A nanobody against a Bacillaceae IDEAL domain protein

A protein surface that mixes oily and charged side chains poses a double problem for a binder. Nonpolar groups must be covered closely enough to exclude water, while polar groups that lose their water need new partners. The IDEAL domain-containing protein from Bacillaceae presented such a surface, largely helical, with methionines and aromatic rings set among acids and bases.

The target sequence was: MKNEKSYTELMKARKMSKKVSVEAFMMNVYVQMIIDESLFHYHKNLLQEKIDSALDANDPSLFHLLSARYKKFLNDWGVAA

The starting nanobody was: EVQLVESGGGLVQAGGSLRLSCAASGFTARIYSMTWYRQAPGKEREWVAAIDIRGNTNYADSVKGRFTISRDNSKNTVYLQMNSLKPEDTAVYYCNVLTLDPRGYMEDYWGQGTQVTVSS

The two are predicted to dock like this:
Amino acid sequence: MKNEKSYTELMKARKMSKKVSVEAFMMNVYVQMIIDESLFHYHKNLLQEKIDSALDANDPSLFHLLSARYKKFLNDWGVAA
Amino acid sequence: EVQLVESGGGLVQAGGSLRLSCAASGFTARIYSMTWYRQAPGKEREWVAAIDIRGNTNYADSVKGRFTISRDNSKNTVYLQMNSLKPEDTAVYYCNVLTLDPRGYMEDYWGQGTQVTVSS
Repeated sequence: MKNEKSYTELMKARKMSKKVSVEAFMMNVYVQMIIDESLFHYHKNLLQEKIDSALDANDPSLFHLLSARYKKFLNDWGVAA
Repeated sequence: EVQLVESGGGLVQAGGSLRLSCAASGFTARIYSMTWYRQAPGKEREWVAAIDIRGNTNYADSVKGRFTISRDNSKNTVYLQMNSLKPEDTAVYYCNVLTLDPRGYMEDYWGQGTQVTVSS
């Protein structure tokens, strides 16, 4: 079966396909960065709310447990405590 | 302090091999990709190969099957194994690192580059 596309059209299509593949790869990297940033803030806020609740309930055992989890969470993200 | 140290460049005959290294140190933020670029005289900088935080890799068509990117997680170092080198591969090779500061800043870092020269 013969393809009637010109040599230039075939080469352009090949370059567009490779450019799209590279752009898709980097877009996936950027999307993962955005998702992870959102997850960081979500979990940070959730842990802060749980710590505040433990303080309000005057529950020192729970407060110390949650505070340790918060420190580990920040350390896992490379953020200074 | 953040540092990117590229090494492994040099002069090689066509058909030969070189292994480039990009050692990253001082990074506290997560590294989401490490990417090799190259720039030949009079040409624009060209994306060559990348490895992401999950270990997925991708290659420019011009180097696929000849170059292999890999990562040593224990040393925070990325390698570019370059086989079957051609004179067209002659360029300065740059390492680029993408990071995310959790406060929302995307940051990229560039090395100084390492020269690769392939003689015919």

Residues are numbered sequentially along each chain, without an antibody numbering scheme. Nothing was measured in a laboratory, and every structure and outcome described here was computed. Each design was made from the running best and compared with it.

The first design changed tyrosine 32 to leucine, leucine 98 to methionine and leucine 100 to valine, and its predicted affinity was far lower. In the starting nanobody, Tyr32 of CDR1 lay against the target's Gln32, Met33 and Asp36 and hydrogen-bonded to that aspartate. In CDR3, Leu98 touched the target's Tyr30, and Leu100 its Met33 and Glu37. The mutant yielded no reliable model of the complex, so the loss could not be traced to any one mutation, and all were dropped.

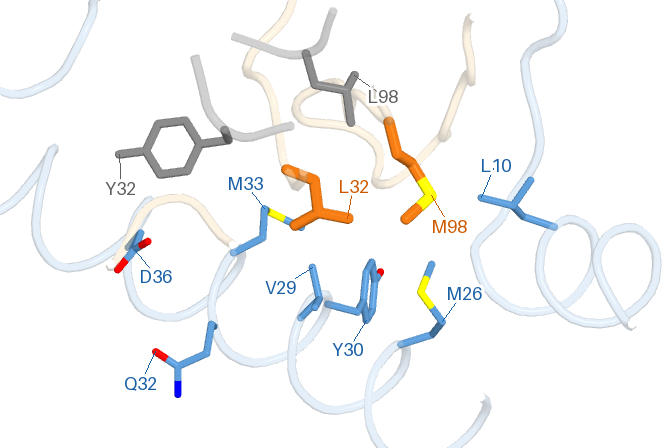
Tyrosine 32 to leucine and leucine 98 to methionine near the target's Tyr30, Met33 and Asp36, with old side chains gray, new ones orange and target residues blue. The close-ups each come from a single predicted structure, whose polar contacts are dashed; some don't hold up in repeat predictions, and the text doesn't count them.

Introduced alone, the change of tyrosine 32 to asparagine severely impaired modelled binding and was discarded. Again no convincing placement emerged. Asparagine can form hydrogen bonds but lacks tyrosine's reach and broad face, which suggested that the site needed a ring to cover the target's Met33 while presenting a hydroxyl to Asp36.

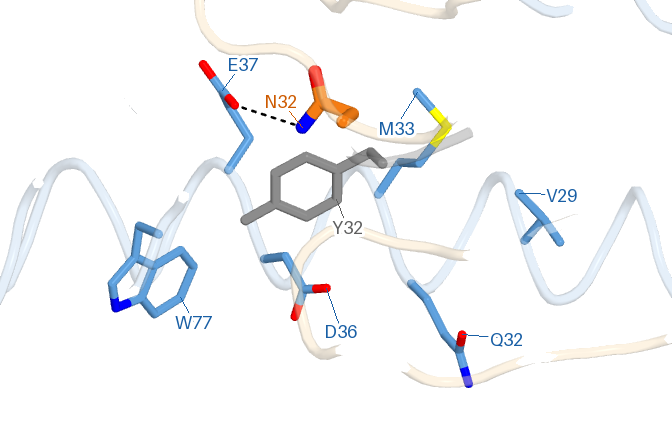
Tyrosine 32 to asparagine, with the target's Gln32, Met33 and Asp36.

The variant taking serine 33 to leucine was expected to bind more tightly, and it became the running best. Serine at this CDR1 position had touched only the target's Val29, whereas leucine also reached Phe25 and Met26, probably burying that oily patch more fully. Elsewhere, the binder's Leu98 moved from the target's Tyr30 to Leu10, and its Asn96 and Asp108 both engaged the target's Arg14, although a framework salt bridge was lost.

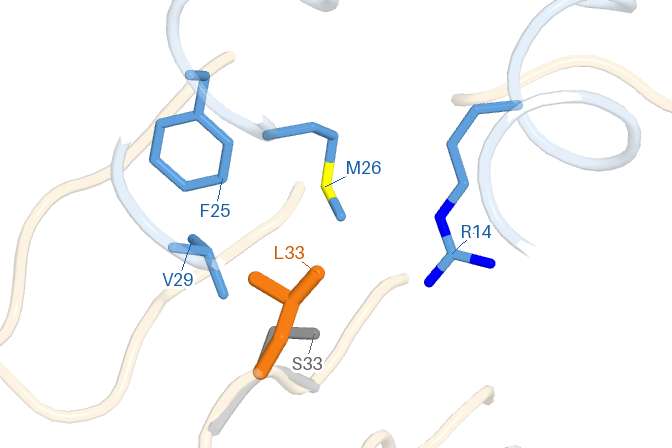
Serine 33 to leucine beside the target's Phe25, Met26 and Val29, with the old binder laid onto the new pose.

Once leucine 100 was changed to tyrosine, predicted affinity rose, and this mutation was also carried forward. Tyrosine kept the contacts with the target's Met33 and Glu37, reached Lys5 and donated a hydrogen bond to Glu37. A ring tipped with a hydroxyl plausibly suited this boundary between oily and charged surface. Nearby, the binder's Gly104 formed a backbone hydrogen bond with the target's Lys5.

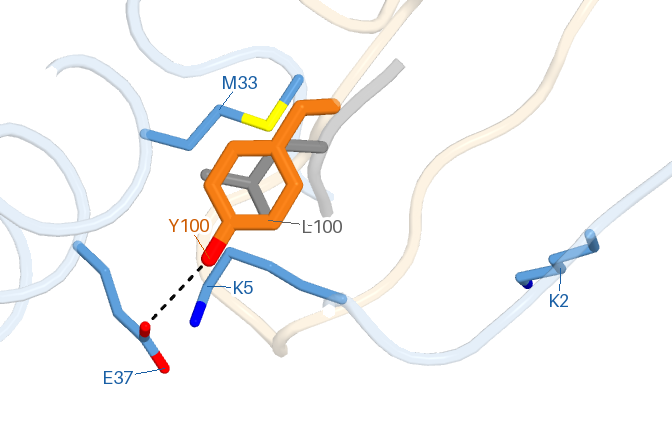
Leucine 100 to tyrosine, with the target's Lys5, Met33 and Glu37.

Changing leucine 98 to tyrosine impaired modelled binding, and leucine was retained. It had nestled among the target's Leu10, Arg14 and Met33, while tyrosine instead lay against Glu9 and bonded to its backbone. The binder's hydrogen bonds from Asn96 to Arg14 and from Gly104 to Lys5 disappeared. The ring was probably too bulky for the space that leucine had filled.

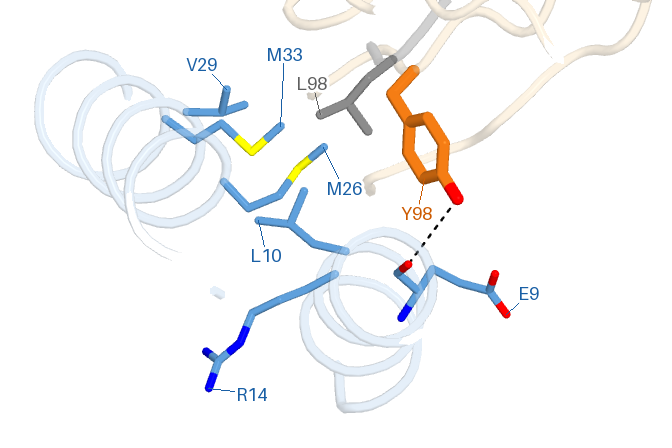
Leucine 98 to tyrosine among the target's Glu9, Leu10, Arg14 and Met33.

A design changing asparagine 58 to valine, proline 102 to methionine and methionine 106 to proline was expected to bind far more weakly and was set aside. The nanobody shifted on the target. Val58 in CDR2 still touched the target's Phe25, but Met102 in CDR3 only grazed Ala80, leaving the site by Phe40, Trp77 and Val79 that proline had occupied. The binder's Met106 had paired its backbone with the target's Asn3 and covered Lys5, Glu9 and Leu10, whereas Pro106 touched only Met33. Proline has no amide hydrogen and may have disrupted the pairing, though this design did not isolate it.

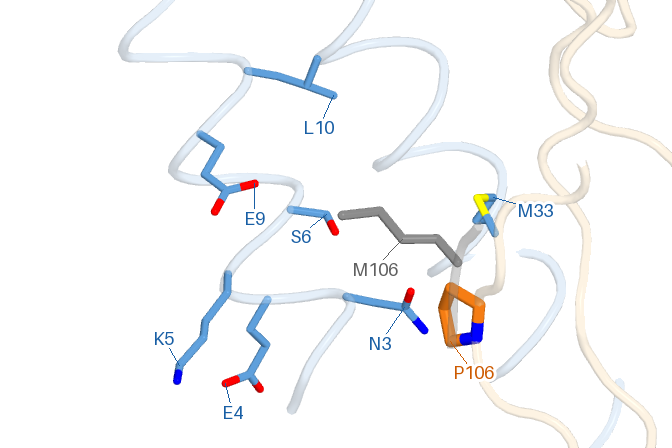
Methionine 106 to proline, with the target's Asn3, Lys5, Glu9, Leu10 and Met33.

With threonine 57 changed to isoleucine, predicted affinity was essentially unchanged, as was the running best. Both residues at this CDR2 position merely brushed the target's Phe25, so the extra nonpolar surface apparently had little to bury.

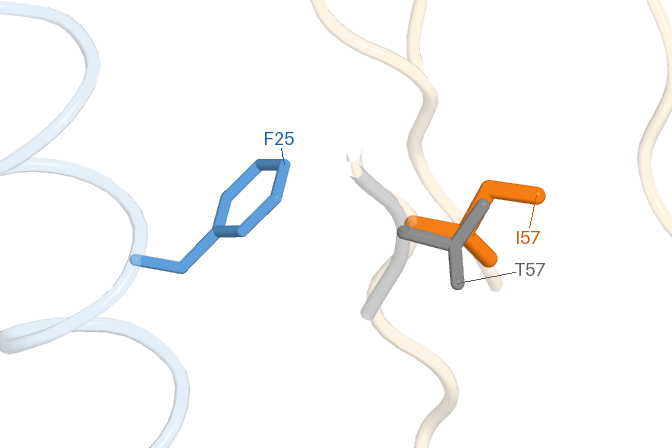
Threonine 57 to isoleucine near the target's Phe25.

Swapping leucine 98 to methionine did not appreciably alter modelled binding, and it was not adopted. Methionine kept the contact with the target's Arg14 but gave up Leu10 and Met33. A flexible chain of roughly leucine's size seemed to fit where tyrosine had not.

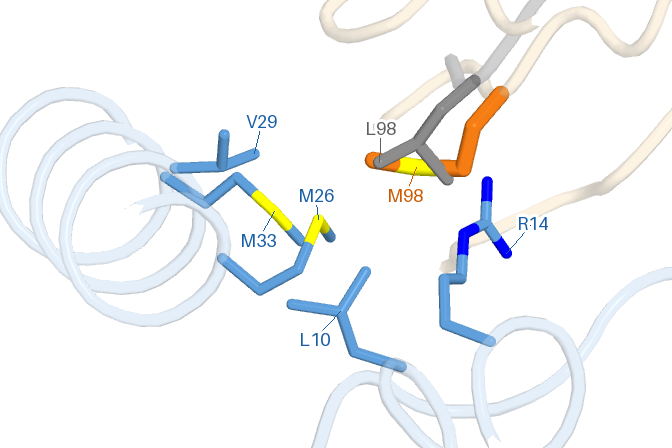
Leucine 98 to methionine, with the target's Leu10, Arg14 and Met33.

The variant taking asparagine 96 to aspartate was expected to bind about as tightly, so asparagine stayed. At the base of CDR3, a hydrogen bond to the target's Arg14 became a salt bridge. The added attraction may have been offset by the cost of removing water from a charged group.

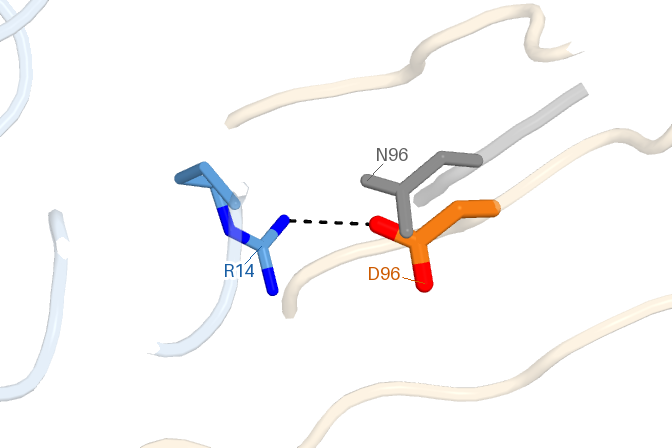
Asparagine 96 to aspartate beside the target's Arg14.

After arginine 30 was changed to asparagine, predicted affinity remained about level, and the mutation was left behind. Arginine in CDR1 had rested on the target's Trp77, while asparagine found no lasting partner. That contact apparently contributed little.

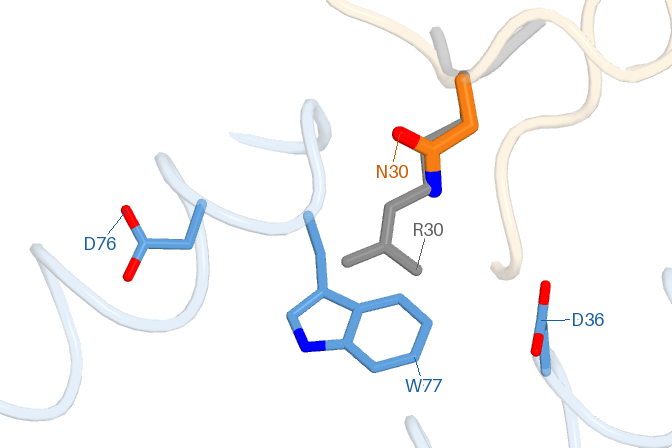
Arginine 30 to asparagine near the target's Asp36 and Trp77.

Together, threonine 57 to isoleucine, asparagine 58 to valine and proline 102 to methionine boosted modelled binding, and all three entered the running best. Ile57 still only brushed the target's Phe25, and Val58 stayed on that ring while giving up asparagine's hydrogen bond to the Ser21 backbone. Met102 preserved proline's contacts with the target's Phe40, Trp77 and Val79 and its backbone hydrogen bond to His41, and it extended to Asp36 and Glu37. This wider coverage offered a plausible explanation, but the credit could not be divided. Because Val58 and Met102 were accommodated here, Pro106 became the likelier cause of the earlier large loss.

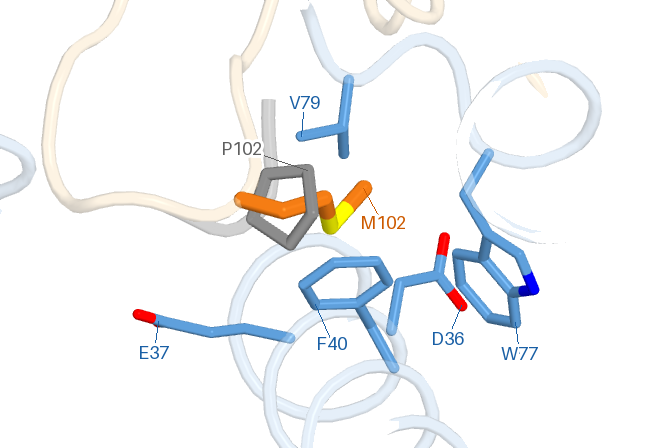
Proline 102 to methionine, with the target's Asp36, Glu37, Phe40, Trp77 and Val79.

A design taking tyrosine 105 to serine was expected to bind much like the running best and did not replace it. The CDR3 tyrosine had leaned on the target's Glu4, and serine scarcely reached Asn3. This ring seemed dispensable.

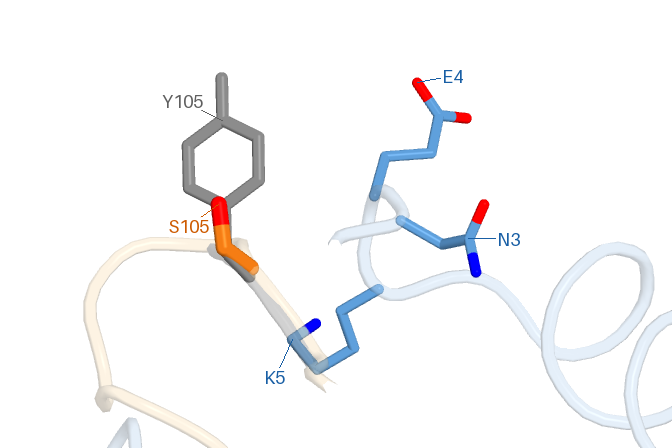
Tyrosine 105 to serine near the target's Asn3 and Glu4.

With isoleucine 57 to threonine, valine 58 to leucine and glutamate 107 to proline in the sequence, predicted affinity fell, and none was kept. Thr57 remained marginal, and Leu58 touched the target's Val22 as well as Phe25, but Pro107 lost glutamate's contact with the target's Lys2. The nanobody shifted, and its framework residues Tyr37 and Trp47 let go of the target's Arg14, Met16 and Ser17. Either crowding by leucine or a backbone constrained by proline could have been responsible.

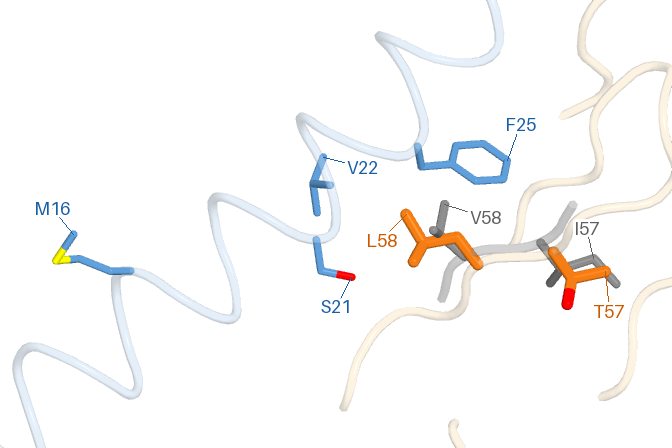
Valine 58 to leucine and isoleucine 57 to threonine, with the target's Val22 and Phe25.

The combination of alanine 29 to serine, methionine 102 to arginine and tyrosine 105 to glutamate impaired modelled binding and was rejected. Ser29 in CDR1 lost a faint contact with the target's Gly78, and Glu105 no longer met Glu4. Arg102 held only the target's Phe40 and Val79, and the backbone bonds from the binder's Gly104 and Met106 vanished. A charge beside nonpolar rings, or repulsion between the glutamates, may have unsettled CDR3.

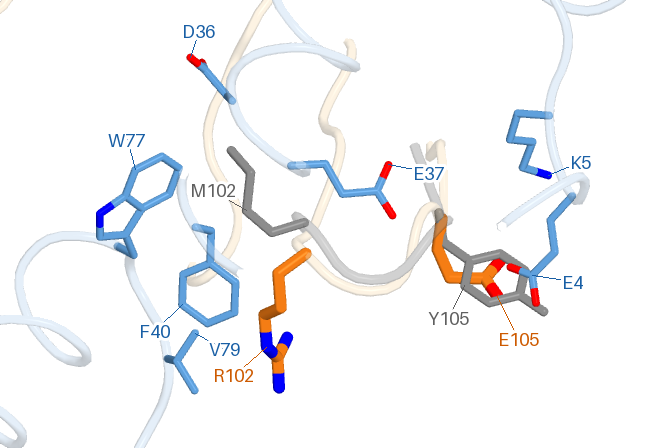
Methionine 102 to arginine and tyrosine 105 to glutamate, with the target's Glu4, Phe40, Trp77 and Val79.

A variant carrying threonine 28 to arginine, isoleucine 51 to glutamate and glycine 104 to aspartate was expected to bind about equally well, and the running best stood. Arg28 in CDR1 reached the target's Ala80 where threonine had grazed Gly78, and position 51 in CDR2 remained on the fringe of the target's Phe25. Asp104 kept the backbone bond to the target's Lys5, an interaction that needs no particular side chain.

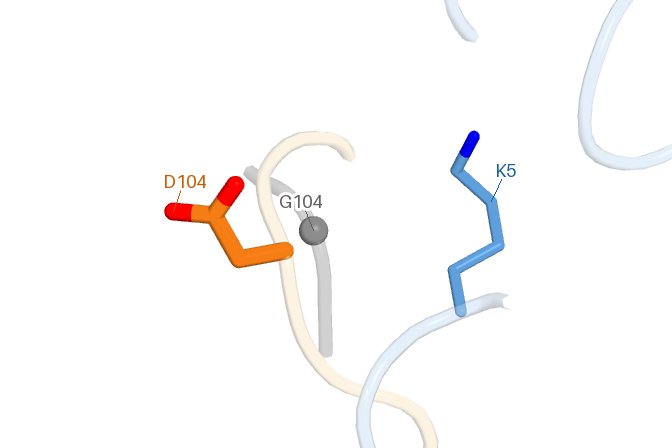
Glycine 104 to aspartate beside the target's Lys5.

Once methionine 102 was changed to serine, predicted affinity was lower, so methionine remained. Serine touched only the target's Phe40, and the backbone bonds to His41 and Lys5 were lost. A small polar group probably left this nonpolar site underfilled, loosening the loop.

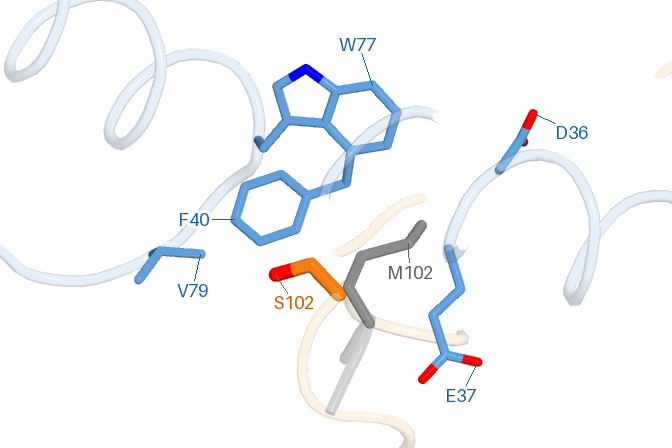
Methionine 102 to serine, with the target's Phe40, Trp77 and Val79.

Changing aspartate 108 to asparagine impaired modelled binding and was not carried forward. This CDR3 aspartate had formed a salt bridge with the target's Arg14 and a backbone hydrogen bond with Met1. Asparagine held neither, and the nanobody shifted. Since the two side chains have nearly the same shape, the negative charge probably anchored this end of the loop.

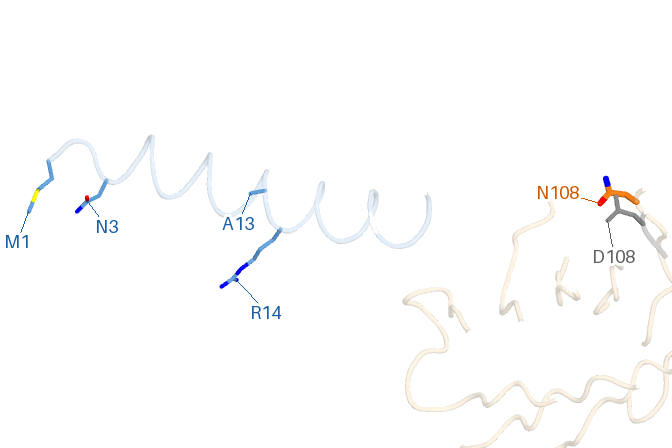
Aspartate 108 to asparagine, with the target's Met1 and Arg14.

The best design overall therefore carried Leu33, Ile57, Val58, Tyr100 and Met102. It was predicted to bind far better than the starting nanobody, with a confidently modelled interface.

Its sequence was: EVQLVESGGGLVQAGGSLRLSCAASGFTARIYLMTWYRQAPGKEREWVAAIDIRGNIVYADSVKGRFTISRDNSKNTVYLQMNSLKPEDTAVYYCNVLTYDMRGYMEDYWGQGTQVTVSS

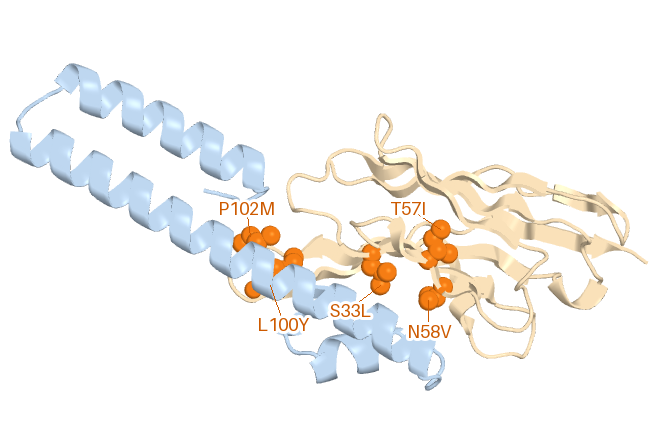
The whole final complex, with the target pale blue, the binder pale orange and side chains that differ from the start as orange spheres.

The predictions favored a binder with tyrosines at 32 and 100, each covering the target's Met33 and bonding to an acid, Asp36 and Glu37 respectively. They favored leucine at 33 over the target's Phe25 and Met26, a medium-sized nonpolar chain at 98, and methionine at 102 against its Phe40, Trp77 and Val79. They also favored aspartate at 108 facing the target's Arg14, and a CDR3 backbone free to pair with the target's N-terminal residues. Binder positions 30 and 57 tolerated the substitutions tried, as did 96 with aspartate and 105 with serine. The changes to avoid were loss of the ring at 32, tyrosine at 98, serine at 102 and loss of charge at 108, along with arginine at 102 and proline at 106 or 107, which were tested only in combinations.